# Reading a minibinder's interface with an SDR oxidoreductase

The surface this binder covers combines a helix, neighbouring strands and short loops, with greasy side chains lying among charged ones. It belongs to an SDR family NAD(P)-dependent oxidoreductase from Cytophagales.

Target sequence: MDQSLKNIISIVAGSTQSLEISIIRQLLQRGALVIVPAPNAETILRIKTEVADISTGSLVTLVTDPTDYERSKEIADHIQLSYGRIDLVIILSCATYSTLPLTELDYVTWDKMQYESLSSWFMAAKLLLPLMKYHGRGTFIQICSDPILLTSAPSPLGRIASLLHMEMSKELDREVGAYGVRYYHVFSQPENENVNRDKEADFILGLFEDNSTKTKALFHSPPRNVLVEDLL

Starting minibinder, 78 residues: GPPNSIETADAMKAEVGKEFGTDDEDRLFRLELAVLRAMKDNGFDFSQDLSDDEFVAAVKKFLEDAKKEGFDFSKYIR

All structures and outcomes here come from comparing computed models, and none is measured. Every mutation is in the binder, made on the best design so far.

## Candidate 1

Would switching to valine in place of Ile6 improve binding?

Prediction: yes, an improvement. In the binder's first helix, Ile6 rests against the target's Leu33 and Ser58, while valine keeps only the Leu33 contact. A smaller nonpolar group may fit more comfortably, though the contacts do not establish why. Val6 carries forward.

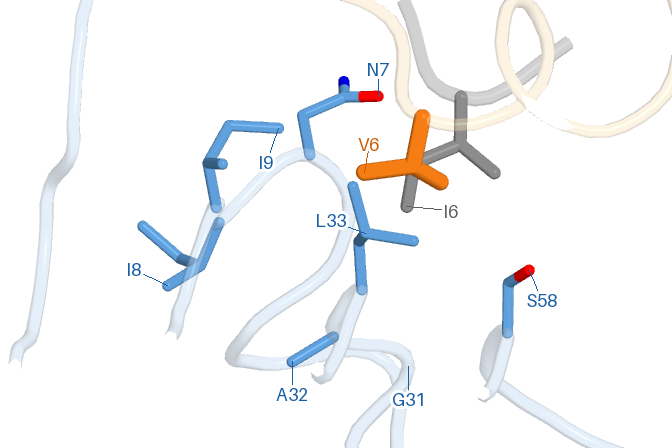
Valine in place of Ile6 near the target's Leu33 and Ser58, with the old side chain gray, the new one orange and target residues blue. Only one of the repeated predictions is pictured each time, with dashes for its possible hydrogen bonds; the description keeps to bonds found in a majority of the models.

## Candidate 2

What does histidine in place of Met12 do to binding?

Prediction: greatly reduced binding. Met12, in the first helix, only grazes the target's Ser82, and the mutant cannot be placed reliably. So faint a contact hardly explains the loss; methionine may support the binder's own fold. Met12 stays.

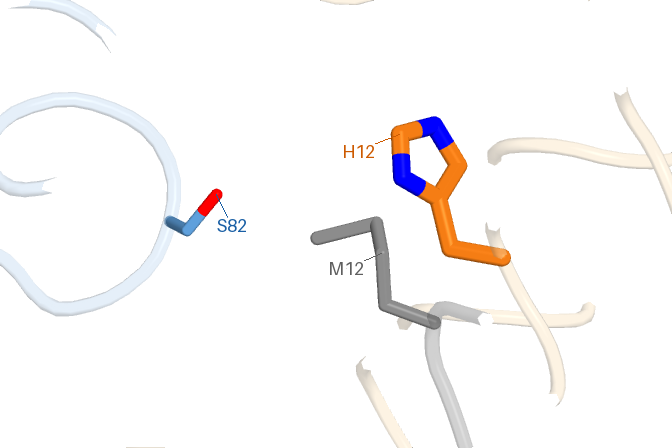
Histidine in place of Met12, beside the target's Ser82.

## Candidate 3

Does histidine in place of Leu36 give better affinity?

Prediction: no, far poorer affinity. Leu36, in the second helix, lies against the target's Leu81. With histidine, no dependable binding arrangement emerges. A polar ring is probably a poor substitute in this greasy pairing, and leucine is kept.

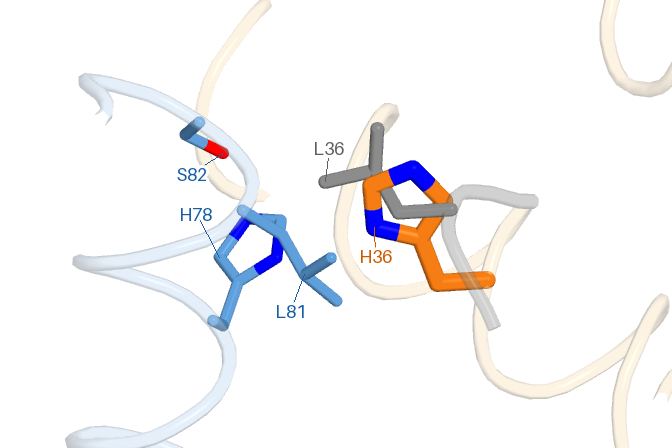
Histidine in place of Leu36, near the target's His78, Leu81 and Ser82.

## Candidate 4

How does a candidate with leucine in place of Asn4, glutamate in place of Arg27 and leucine in place of Gln48 rank?

Prediction: below the best design so far. The binder's Asn4, in its opening loop, touches the target's Arg85, whereas Arg27 in the second helix and Gln48 in a later loop make no lasting contact. The candidate's placement is uncertain, and no single mutation can be blamed. All are dropped.

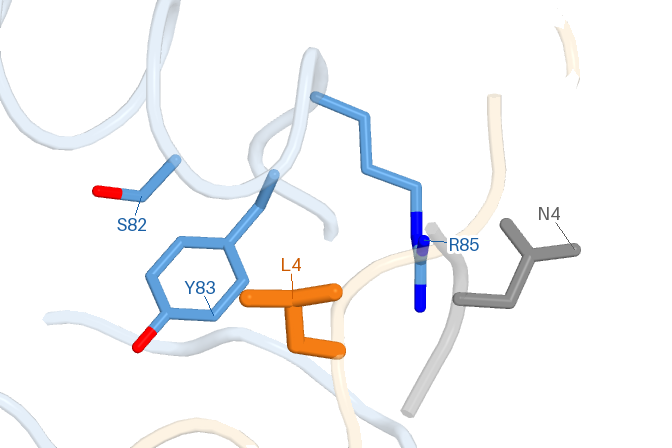
Leucine in place of Asn4, laid onto the earlier design's pose near the target's Ser82, Tyr83 and Arg85.

## Candidate 5

Which way does methionine in place of Pro3 shift affinity?

Prediction: neither way; affinity is likely unchanged. Pro3, in the opening loop, brushes the target's Ser82, Tyr83 and Arg85. Methionine settles against Ser82 and Tyr83 and makes a backbone-to-backbone hydrogen bond with Ser82. These closer contacts bring no evident benefit, so proline remains.

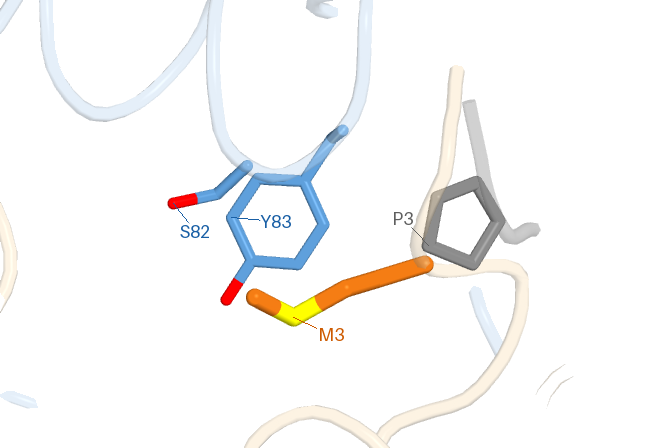
Methionine in place of Pro3, beside the target's Ser82 and Tyr83.

## Candidate 6

Is isoleucine in place of the binder's Leu33 an improvement?

Prediction: no, a large step backward. This second-helix leucine nestles against the target's Glu74, Asp77 and His78, and the mutant finds no convincing position. Isoleucine is just as greasy but branches closer to the backbone, suggesting that shape matters here. Leucine stays.

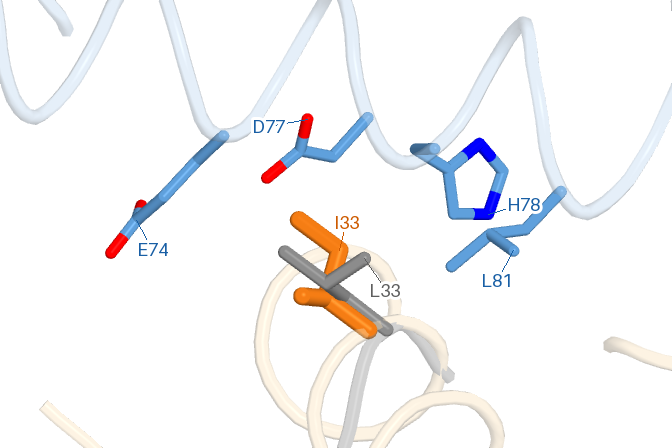
Isoleucine in place of the binder's Leu33, facing the target's Glu74, Asp77 and His78.

## Candidate 7

Would switching to tyrosine in place of Val6 improve binding?

Prediction: no, a setback. Tyrosine gives up valine's contact with the target's Leu33, instead touching Gly57 and Ser58 and hydrogen bonding to Lys6. As isoleucine also trails valine, this spot seems to prefer a compact side chain. Val6 is retained.

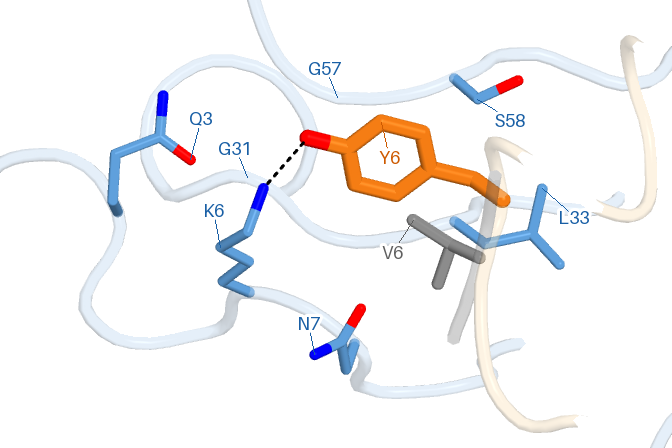
Tyrosine in place of Val6, among the target's Lys6, Leu33, Gly57 and Ser58.

## Candidate 8

What does asparagine in place of Pro2 do to binding?

Prediction: essentially unaltered binding. Pro2, in the opening loop, leans on the target's Tyr83 and Gly84, while asparagine only skims Tyr83 and Arg85. The binder's Val6 also leaves the target's Leu33. The contacts do not explain why this costs so little. Pro2 stays.

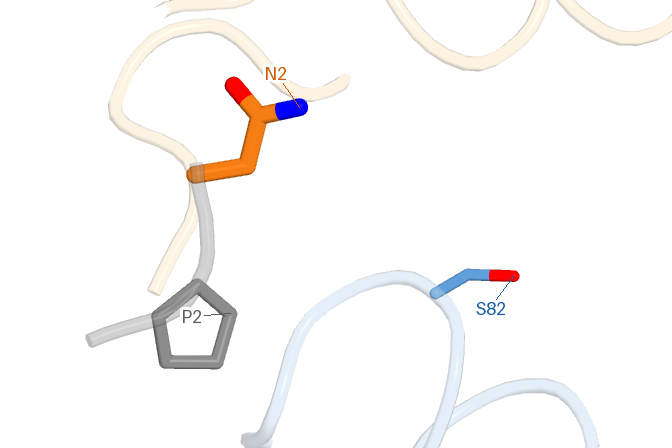
Asparagine in place of Pro2 near the target's Ser82, with the old binder laid onto the new pose.

## Candidate 9

Does serine in place of Asp26 give better affinity?

Prediction: yes, much better affinity. Both residues hydrogen bond from the second helix to the backbone of the target's Val63, but serine also fits against Leu62. The binder's Phe29 gains contact with the target's Val60. A small, uncharged hydroxyl plausibly keeps the bond without the cost of partly burying a charge. Ser26 carries forward.

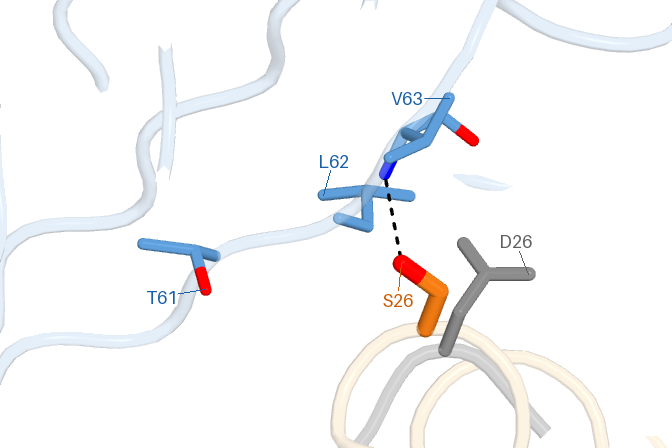
Serine in place of Asp26, beside the target's Thr61, Leu62 and Val63.

## Candidate 10

How does arginine in place of Asn4 rank against the best design so far?

Prediction: above it. Asn4 now hydrogen bonds to the backbone of the target's Ser82 and touches Tyr83. Arginine keeps that bond, loses the Tyr83 contact and bonds through its own backbone to the target's Arg85. The binder's Glu7 gains a salt bridge with the target's Lys6, while its Glu32 no longer rests against His78. The benefit may come from a reseated loop more than from the added charge. Arg4 carries forward.

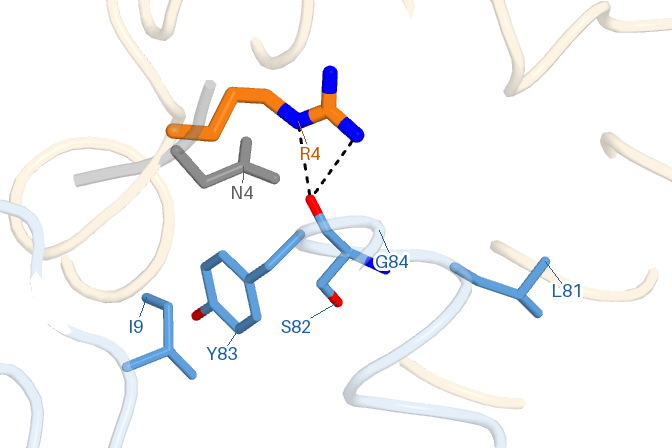
Arginine in place of Asn4, near the target's Leu81, Ser82 and Tyr83.

## Candidate 11

Which way does affinity move with glutamate in place of Pro3, valine in place of Ala9 and tyrosine in place of Phe55?

Prediction: upward; affinity likely rises. Pro3 touches the target's Asn7 and Arg85, whereas glutamate lies against Arg85 and His135, hydrogen bonds to His135 and forms a salt bridge with Arg137. An acid suits that basic cluster.

In the first helix, valine trades alanine's contact with the target's Leu33 for Ser82 and Tyr83. In the third, Phe55 touches the target's Ser82, while tyrosine, with its added hydroxyl, hydrogen bonds to the Leu81 backbone. The credit cannot be divided, and all three carry forward.

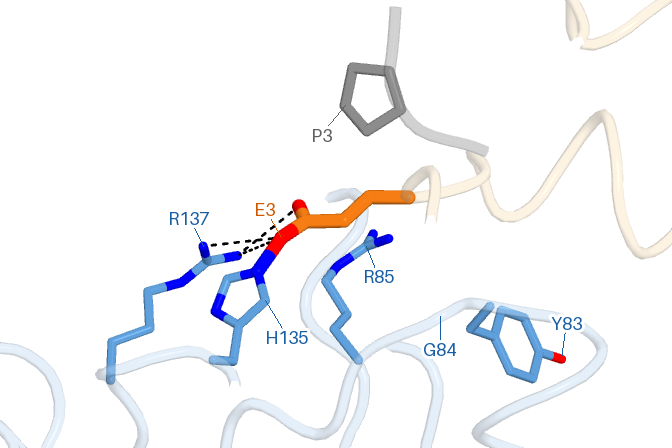
Glutamate in place of Pro3 near the target's Arg85, His135 and Arg137, with the old binder laid onto the new pose.

## Candidate 12

Is a candidate with asparagine in place of Ser5, glutamate in place of Arg30 and lysine in place of Leu33 an improvement?

Prediction: no, a large step backward. Loop position 5 hardly meets the target either way. In the second helix, Arg30 bonds to the target's Val63 backbone and pairs with Glu74; glutamate instead touches Leu62 and pairs with Arg71. Lysine takes over the Glu74 salt bridge, but loses leucine's Asp77 contact and sits near the like-charged Arg71. This candidate cannot separate their effects, and none is kept.

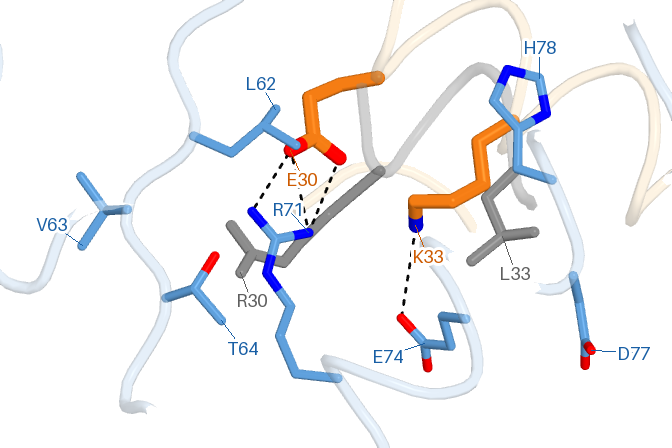
Lysine in place of Leu33 and glutamate in place of Arg30, near the target's Arg71, Glu74 and His78.

## Candidate 13

Would switching to aspartate in place of Glu7, lysine in place of Leu33 and phenylalanine in place of Tyr55 improve binding?

Prediction: no, a major setback. In the first helix, aspartate pairs with the target's Lys6, where Glu7 currently has no stable partner. Lysine again bridges to the target's Glu74 and loses Asp77. Phenylalanine, lacking a hydroxyl, forfeits the bond to the target's Leu81 backbone. The new salt bridges apparently fail to compensate, and all three mutations are discarded.

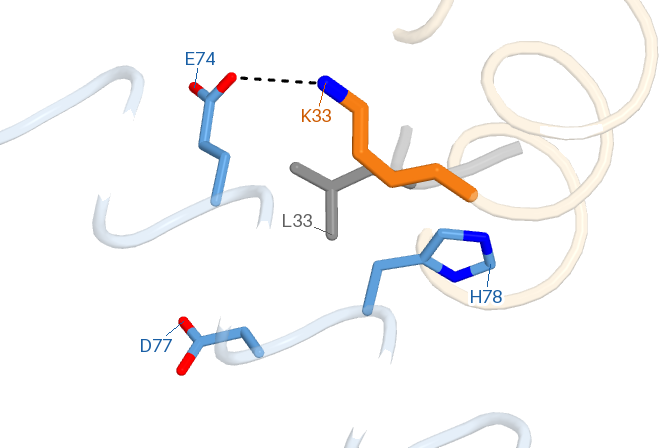
Lysine in place of Leu33, facing the target's Glu74, Asp77 and His78.

## Candidate 14

What does lysine in place of Leu33 do to binding by itself?

Prediction: greatly reduced binding. Lysine forms a salt bridge with the target's Glu74 and still touches His78, but loses leucine's close fit against Glu74 and Asp77. The binder's Arg4, Val6 and Val9 also shed contacts. This mutation alone could account for the previous two setbacks: despite the nearby acids, the site appears to need leucine's nonpolar shape. Leucine remains.

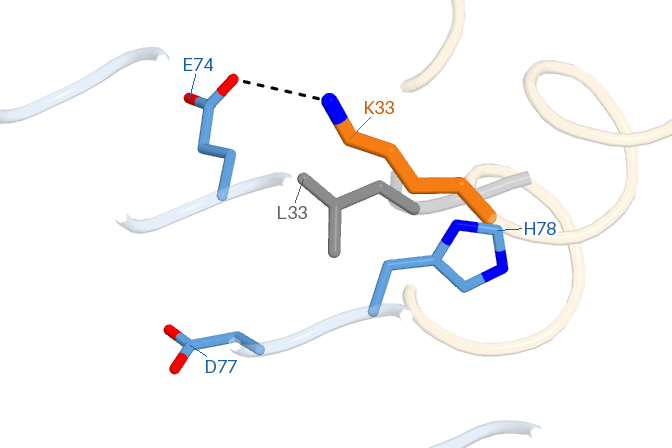
Lysine in place of Leu33 as the sole mutation, beside the target's Glu74, Asp77 and His78.

## Candidate 15

Does a candidate with proline in place of Arg4, glutamate in place of Val6 and arginine in place of Leu33 have better affinity?

Prediction: no, far poorer affinity. No trustworthy complex emerges. Proline lacks a backbone hydrogen to donate where Arg4 bonds with the target's Tyr83 and Arg85. Glutamate brings charge to valine's contact with the target's Leu33, and arginine removes the leucine facing Glu74, Asp77 and His78. Any could contribute, and none is adopted.

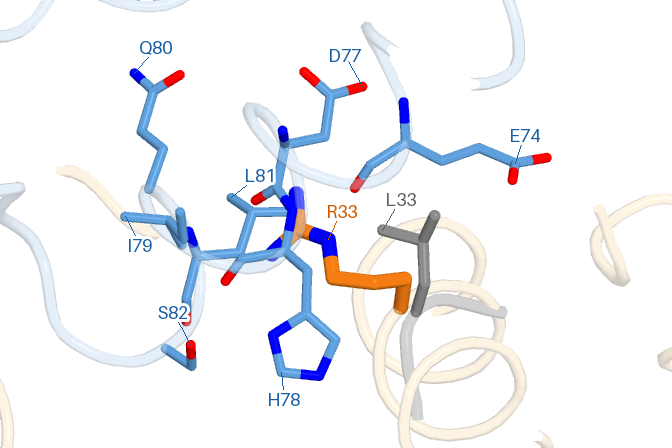
Arginine in place of Leu33, laid onto the earlier design's pose near the target's Glu74, Asp77 and His78.

## What this target wants

Candidate 11 is the best overall, predicted to bind far better than the start through a confidently modelled interface. It carries Glu3, Arg4, Val6, Val9, Ser26 and Tyr55.

Final sequence: GPERSVETVDAMKAEVGKEFGTDDESRLFRLELAVLRAMKDNGFDFSQDLSDDEYVAAVKKFLEDAKKEGFDFSKYIR

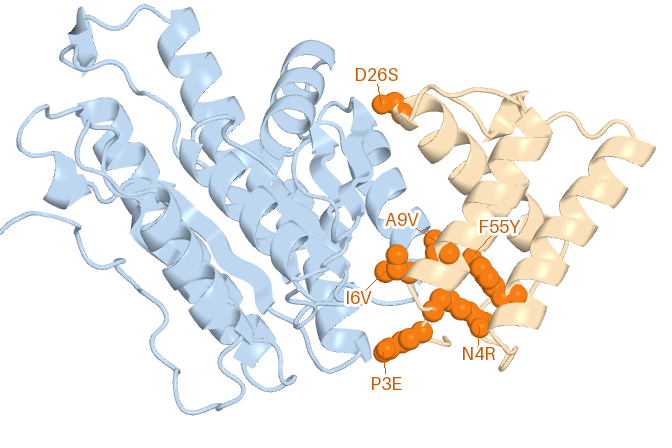
The final complex, with the target pale blue, the binder pale orange and side chains that differ from the start as orange spheres.

The predictions favor a nonpolar centre on the binder's second helix: Leu33 against the target's Glu74, Asp77 and His78, and Leu36 against Leu81. The binder's Phe29, never mutated, adjoins them over the target's Leu62, Ile75 and His78. At position 26, small, neutral serine is strongly favored over aspartate. Around this centre, the binder's Glu25, Arg30 and Arg37 pair with the target's Lys48, Glu74 and Asp77 respectively, though none is tested alone.

Toward the binder's N-terminus, the predictions favor compact valine at 6 and arginine at 4. An acid at 3, valine at 9 and tyrosine at 55 are supported only as a group. They argue against histidine at 12 or 36, a bulky ring at 6, and isoleucine or a positive charge at 33, even when that charge gains a salt bridge.